The binder, a nanobody, covers a patch of strand and loop on its target, along with part of a nearby helix. That target is a bacterial sulfur relay protein of the TusE/DsrC/DsvC family.

Target sequence: MKVGGEDMAYHVRLKDKRYLLTEKDYLVNVEAWDSEIRDWLADRVGVELAQEHLDAIEFIRNTYTKRKTHPNPRVIAANLAKKYGPDKGSLRHFYSLFPKGVQQAFAIAGVPMQGFCF

Starting nanobody: DVQLVESGGGLVQPGGSLRLSCAASGRTSGLRNVGWFRQAPGKEREFIGAINWINNSEYYALSEYGRFTISRDNSKNTLYLQMNSLRPEDTAVYYCAASTSRERITVENADYWGQGTLVTVSS

Backbone model:
């Protein structure tokens, strides 16, 4: 199986950095993630990032860093409620931030998608 | 209602360089991706690289290892392809293409194509 192969991947140049992406537009190297590729990915998927999005993305990345897992939408929303109040902890609010589902959030967060079932 | 005109093709020796231009005109305000493709004789049209017209980020086929560089002249609505260290296998018709989609540009989703410019790399 080719991940990052010539037929299955491409690269993006942002300023002086090069980012390798899969054909489905996921970042290959989680360690290369920064605000430049974050914003590029958000534009590609059609999400305008506000502070709530950034907080969700940070939580997703921290969860991956600490546990090597991805939080589901309910867990992400519950984390947002800690900062923004319980009315922001609903699945309805989560989908207002990421209308096409949690996969938008994972793509922008640049976390690995291989081997995970959703 | 968008026209793309490529120029700059020609005959060049192996190891040489060439700069292609793509002038975009018409209703260009809706373009989101503009890029370069090529088609060698008997082969499928293949992606080289493109620029996101909104944020000016560049992206390239994985097989391109830095010999080709894409740039944009905002004041002239022009996309460039700088090709260095040319090889005979780079001989092809080079096409400019544009799309209005947020998705990366592909042969399948390009909305507009130029007529192409021939590049021949031969001793």
């Amino acid at each position: 199986m080719k991940v990052g192969g010539e037929d299955m991947a491409y690269h993006v140049r942002l300023k002086d950095k090069r980012y390798l992406l899969t054909e489905k537009d996921y970042l290959v190297n989680v360690e290369a993630w920064d605000s430049e590729i974050r914003d590029w990915l958000a534009d590609r998927v059609g999400v305008e990032l506000a502070q709530e999005h950034l907080d969700a993305i940070e939580f997703i990345r921290n969860t991956y860093t600490k546990r090597k897992t991805h939080p589901n939408p309910r867990v992400i929303a519950a984390n947002l409620a800690k900062k923004y109040g319980p009315d922001k902890g609903s699945l309805r609010h989560f989908y207002s931030l990421f209308p096409k589902g949690v996969q938008q959030a994972f793509a922008i967060a640049g976390v690995p998608m291989q081997g995970f079932c959703f | 209602d968008v026209q793309l005109v490529e120029s700059g093709g020609g005959l060049v020796q192996p190891g040489g360089s060439l700069r292609l231009s793509c002038a975009a005109s018409g209703r260009t305000s809706g373009l989101r991706n503009v890029g370069w493709f090529r088609q060698a004789p008997g082969k499928e049209r293949e992606f080289i690289g493109a620029i996101n017209w909104i944020n000016n980020s560049e992206y390239y086929a994985l097989s391109e290892y830095g010999r080709f560089t894409i740039s944009r002249d905002n004041s002239k609505n022009t996309l460039y392809l700088q090709m260095n260290s040319l090889r005979p296998e780079d001989t092809a018709v080079y096409y400019c293409a544009a799309s209005t989609s947020r998705e990366r540009i592909t042969v399948e989703n390009a909305d507009y194509w130029g007529q192409g410019t021939l590049v021949t790399v031969s001793s």

Residues are numbered sequentially along each chain, not by an antibody scheme. All structures and binding changes here are computed predictions, not measurements.

At the start, the binder's E58 and Y60 pair backbone to backbone with the target's strand at R13 and H11, while its R32, N52 and S57 reach the helix. Each design is made from the best one so far, the template, and compared with it.

True or false: N55E would cost the binder some of its binding.

Prediction: True, binding is lost. The binder's N55, in CDR2, only grazes W40 and D43 on the target's helix. With glutamate there, the nanobody cannot be placed reliably, perhaps because D43 repels the added negative charge. The template stays as it is.

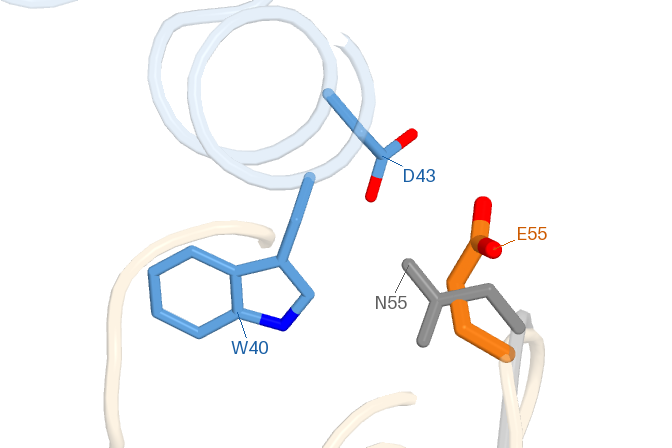
N55E beside the target's W40 and D43, with the old side chain gray, the new one orange and target residues blue. Throughout, dashed lines are the polar contacts of just the one model drawn; the text follows the consensus of the predictions, so the two can differ.

Does S57V+E108Y improve binding, or is it a liability?

Prediction: It improves binding, and this design becomes the template. In CDR2, S57 hydrogen-bonds to the target's W40, whereas valine rests against both L14 and W40, a nonpolar pairing that plausibly suits it. Position 108, in CDR3, makes no lasting contact before or after. Elsewhere, the binder's L62 gains a backbone hydrogen bond with target A9, while its N52 and R102 lose their contacts with target D43 and G46. Since the mutations arrive together, neither can take the credit alone.

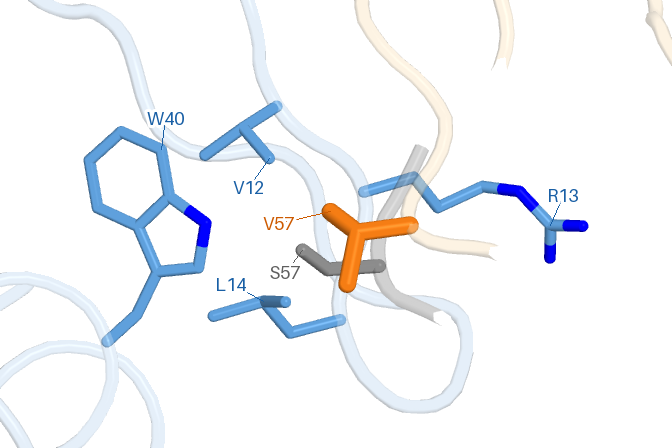
S57V with the target's V12, R13, L14 and W40.

Briefly: E58L and binding?

Prediction: Impairs it severely. E58, in CDR2, lies against the target's R13 and holds it by both a backbone hydrogen bond and a salt bridge. Leucine cannot form that bridge, which may be why no dependable complex emerges.

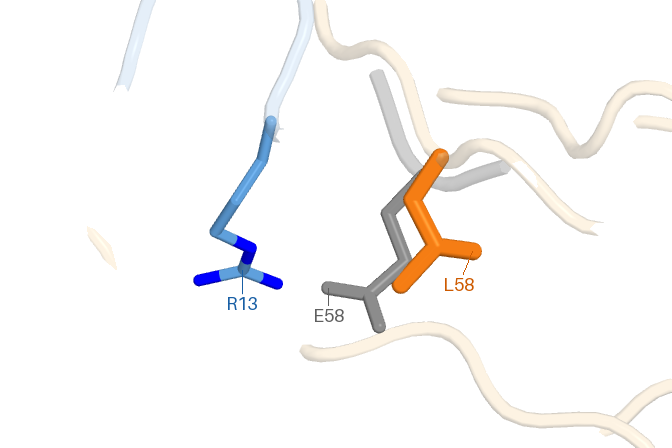
E58L with the target's R13.

After the Y59F mutation, does binding go down?

Prediction: Yes, a long way. The binder's Y59, in CDR2, sits against Y10 and V12 of the target's strand. Phenylalanine removes only the hydroxyl, yet the binder's position becomes uncertain. This suggests that the hydroxyl matters, though the contacts do not show why.

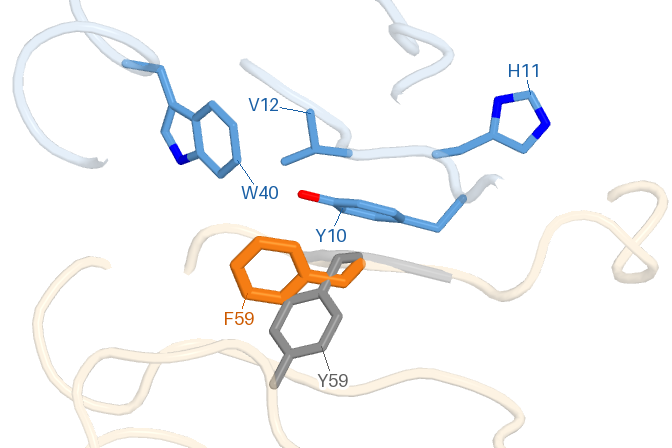
Y59F among the target's Y10, H11, V12 and W40.

Good or bad for binding: Y59T?

Prediction: Neither; binding is about the same, and the template keeps Y59. Threonine is much smaller but still touches the target's Y10 and V12. Like tyrosine it carries a hydroxyl, which may count for more here than an aromatic ring.

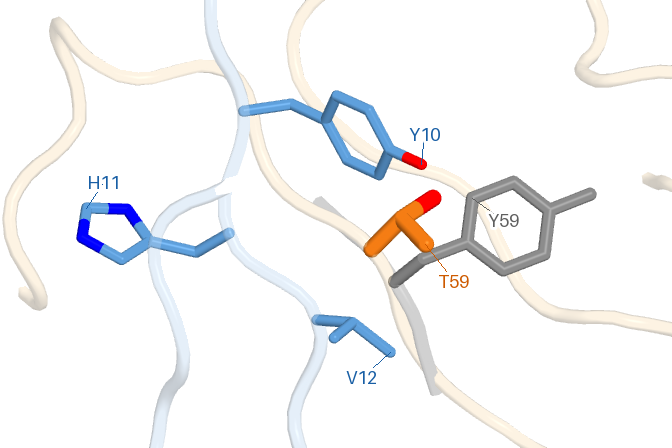
Y59T with the target's Y10, H11 and V12.

True or false: V57E would weaken the binder's hold on the target.

Prediction: True, the hold weakens. The binder's V57 nestles against the target's L14 and W40, and the glutamate design finds no convincing fit. A charged group is probably costly to shield from water beside those nonpolar side chains.

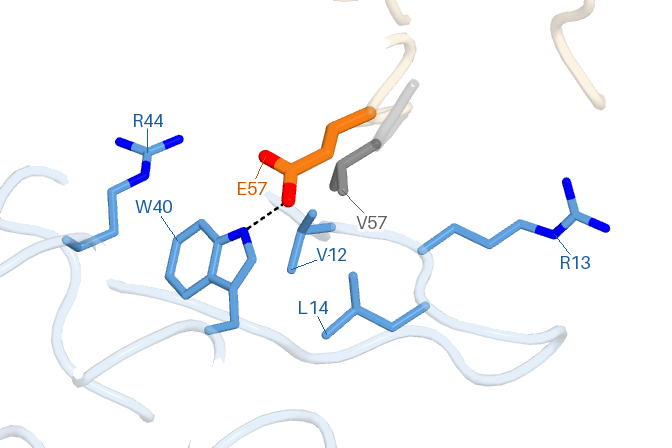
V57E with the target's V12, R13, L14, W40 and R44.

Does Y59M help binding, or is it a liability?

Prediction: It's a liability. Methionine could in principle cover the target's Y10 and V12 as tyrosine does, but no reliable arrangement results. Both replacements lacking a hydroxyl fare worse, so nonpolar contact alone seems insufficient.

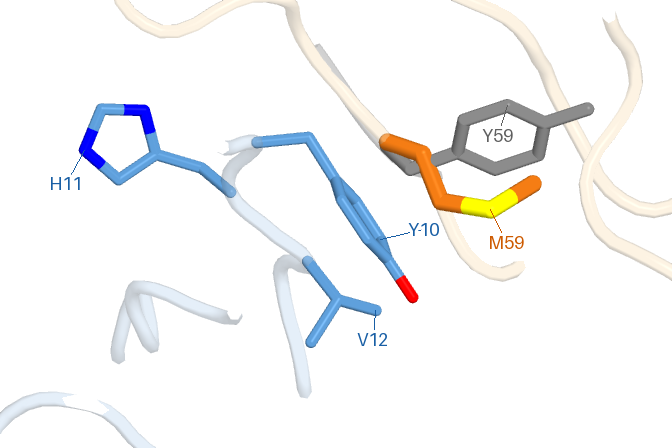
Y59M beside the target's Y10, H11 and V12.

In short: what does R104W do to binding?

Prediction: Greatly impairs it. From CDR3, R104 leans on the target's Y10, hydrogen-bonds to the backbone of E23 and forms a salt bridge with D25. Tryptophan leaves the complex poorly defined. Those polar links to the target's loop apparently outweigh any cost of sitting near its positive R44.

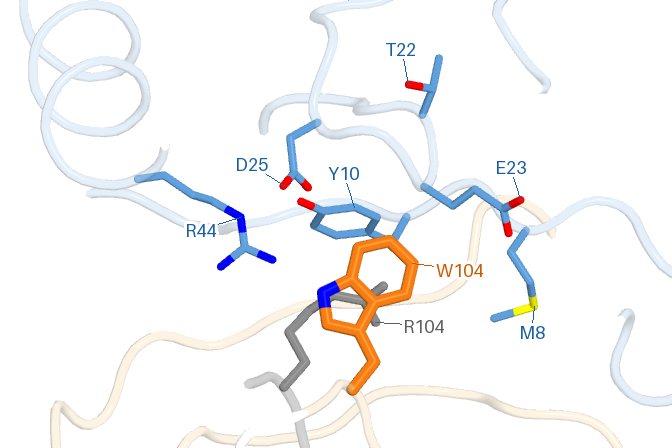
R104W with the target's M8, Y10, T22, E23, D25 and R44.

With the E58D mutation, does binding drop?

Prediction: No, it rises instead, and D58 joins the template. Aspartate keeps the backbone hydrogen bond, close contact and salt bridge with the target's R13, while the binder's L62 loses its backbone bond to target A9. The shorter acid may fit better, but the contacts do not explain the gain.

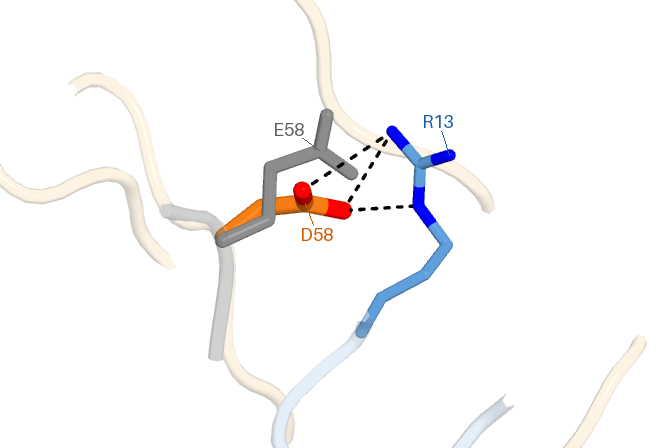
E58D with the target's R13.

Good or bad for binding: V57F+D58I?

Prediction: Very bad. In the template, V57 touches the target's L14 and D58 pairs with its R13; the new design has no trustworthy placement. Losing the acid echoes E58L, and phenylalanine may be too bulky, but the two effects cannot be separated.

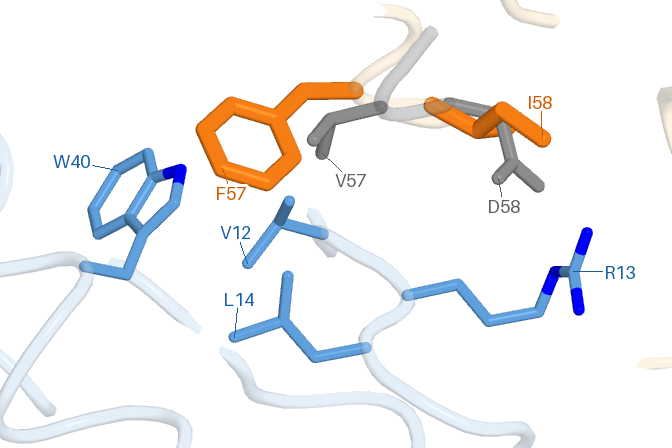
V57F+D58I laid onto the earlier design's pose, with the target's V12, R13, L14 and W40.

True or false: N55R would cost the nanobody some binding.

Prediction: False; it gains binding, and R55 is carried forward. The template's N55 has no stable contact, whereas arginine lies along the target's W40 and D43 and forms a salt bridge with D43. The binder's N52 and V57 also pick up contact with W40, and its R102 gains a backbone hydrogen bond to target R44. Taken with N55E, this suggests that position 55 benefits from a charge opposite to that of D43.

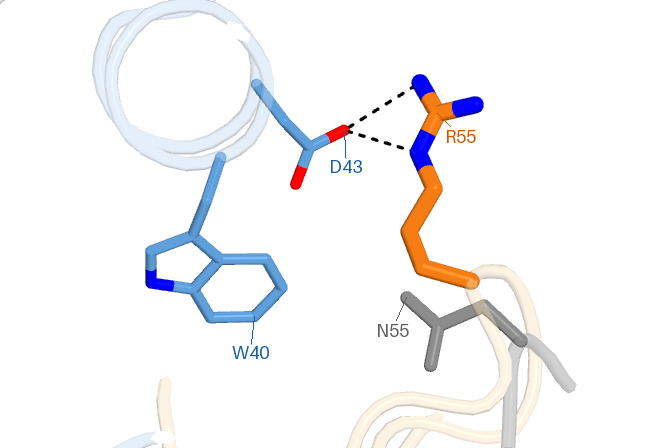
N55R with the target's W40 and D43.

Is R32S an improvement for binding, or a liability?

Prediction: A serious liability. R32, in CDR1, begins with a salt bridge to the target's D43 but has no persistent contact in this template. Even so, the serine design cannot be positioned with confidence. Direct contacts do not account for this; the arginine might support the loop's shape.

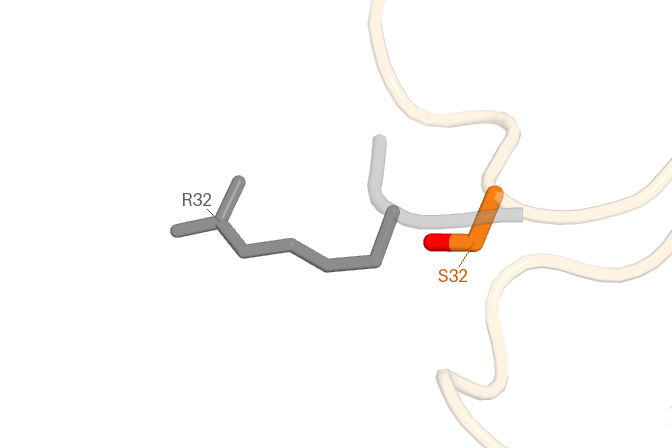
R32S, with no target residue close enough to be drawn.

Briefly: E103R and binding?

Prediction: Impairs it sharply. Either side chain at this CDR3 position only brushes the target's R44, and the binder's R104 gains a contact with target E23. Repulsion between the new arginine and R44 is possible, but so faint a contact hardly explains the size of the loss.

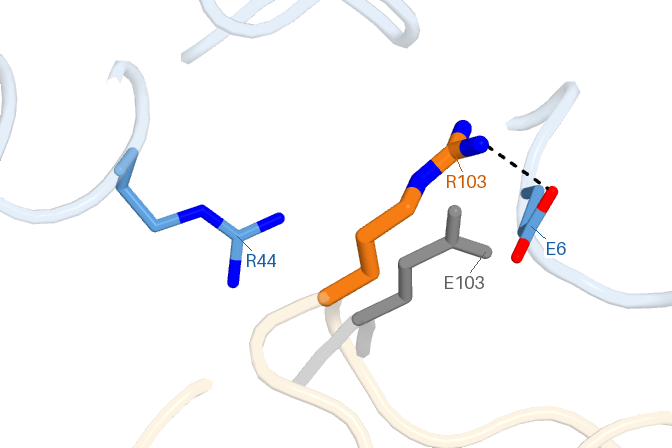
E103R with the target's E6 and R44.

After the N52D mutation, does binding fall?

Prediction: Yes, it falls. N52, in CDR2, rests on the target's W40. Aspartate gives up that contact and sits near the target's D43, where like charges probably repel. The binder's R32 also ends up near the positive target R44, while its R104 adds a contact with target E23.

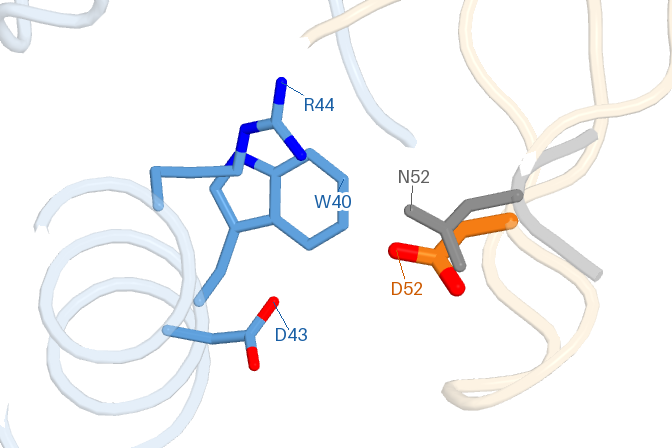
N52D with the target's W40, D43 and R44.

Good or bad for binding: N33D?

Prediction: Bad, by a wide margin. N33, in CDR1, has no regular partner on the target. Aspartate gains a salt bridge with target R44, but the binder's R55 loses its contact with target W40. The new bridge may come at the expense of a better fit along the helix.

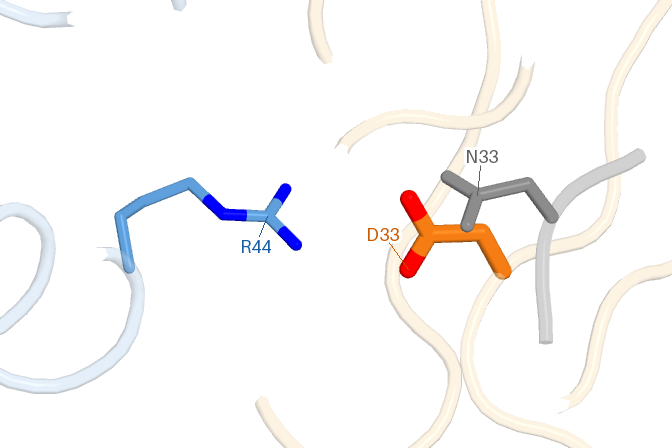
N33D with the target's R44.

Which design comes out best?

The best is N55R+S57V+E58D+E108Y. It is predicted to bind far better than the starting nanobody, with moderate confidence in the modelled interface.

Final sequence: DVQLVESGGGLVQPGGSLRLSCAASGRTSGLRNVGWFRQAPGKEREFIGAINWIRNVDYYALSEYGRFTISRDNSKNTLYLQMNSLRPEDTAVYYCAASTSRERITVYNADYWGQGTLVTVSS

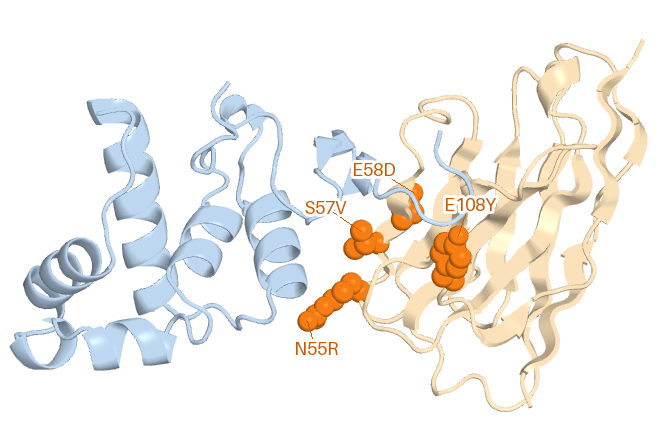
The whole final complex, with the target pale blue, the binder pale orange and side chains that differ from the start as orange spheres.

What does this target want from a binder?

Along the target's strand, the predictions favor backbone pairing from binder positions 58 and 60, with an acid at 58, preferably aspartate, facing target R13. Binder position 59 does best with tyrosine or threonine, both bearing a hydroxyl.

At the helix, they favor arginine at binder position 55 opposite target D43, neutral asparagine at 52, and probably a small nonpolar residue at 57 against target L14 and W40, although valine's gain is seen only together with E108Y. At the target's loop, they favor keeping binder R104 to engage E23 and D25.

They argue against acids at binder positions 33, 52, 55 and 57, nonpolar replacements at 58 and 59, and tryptophan at 104. The binder's R32 and E103 are also best kept: a residue with little direct contact can still matter, just as a new salt bridge can accompany weaker predicted binding.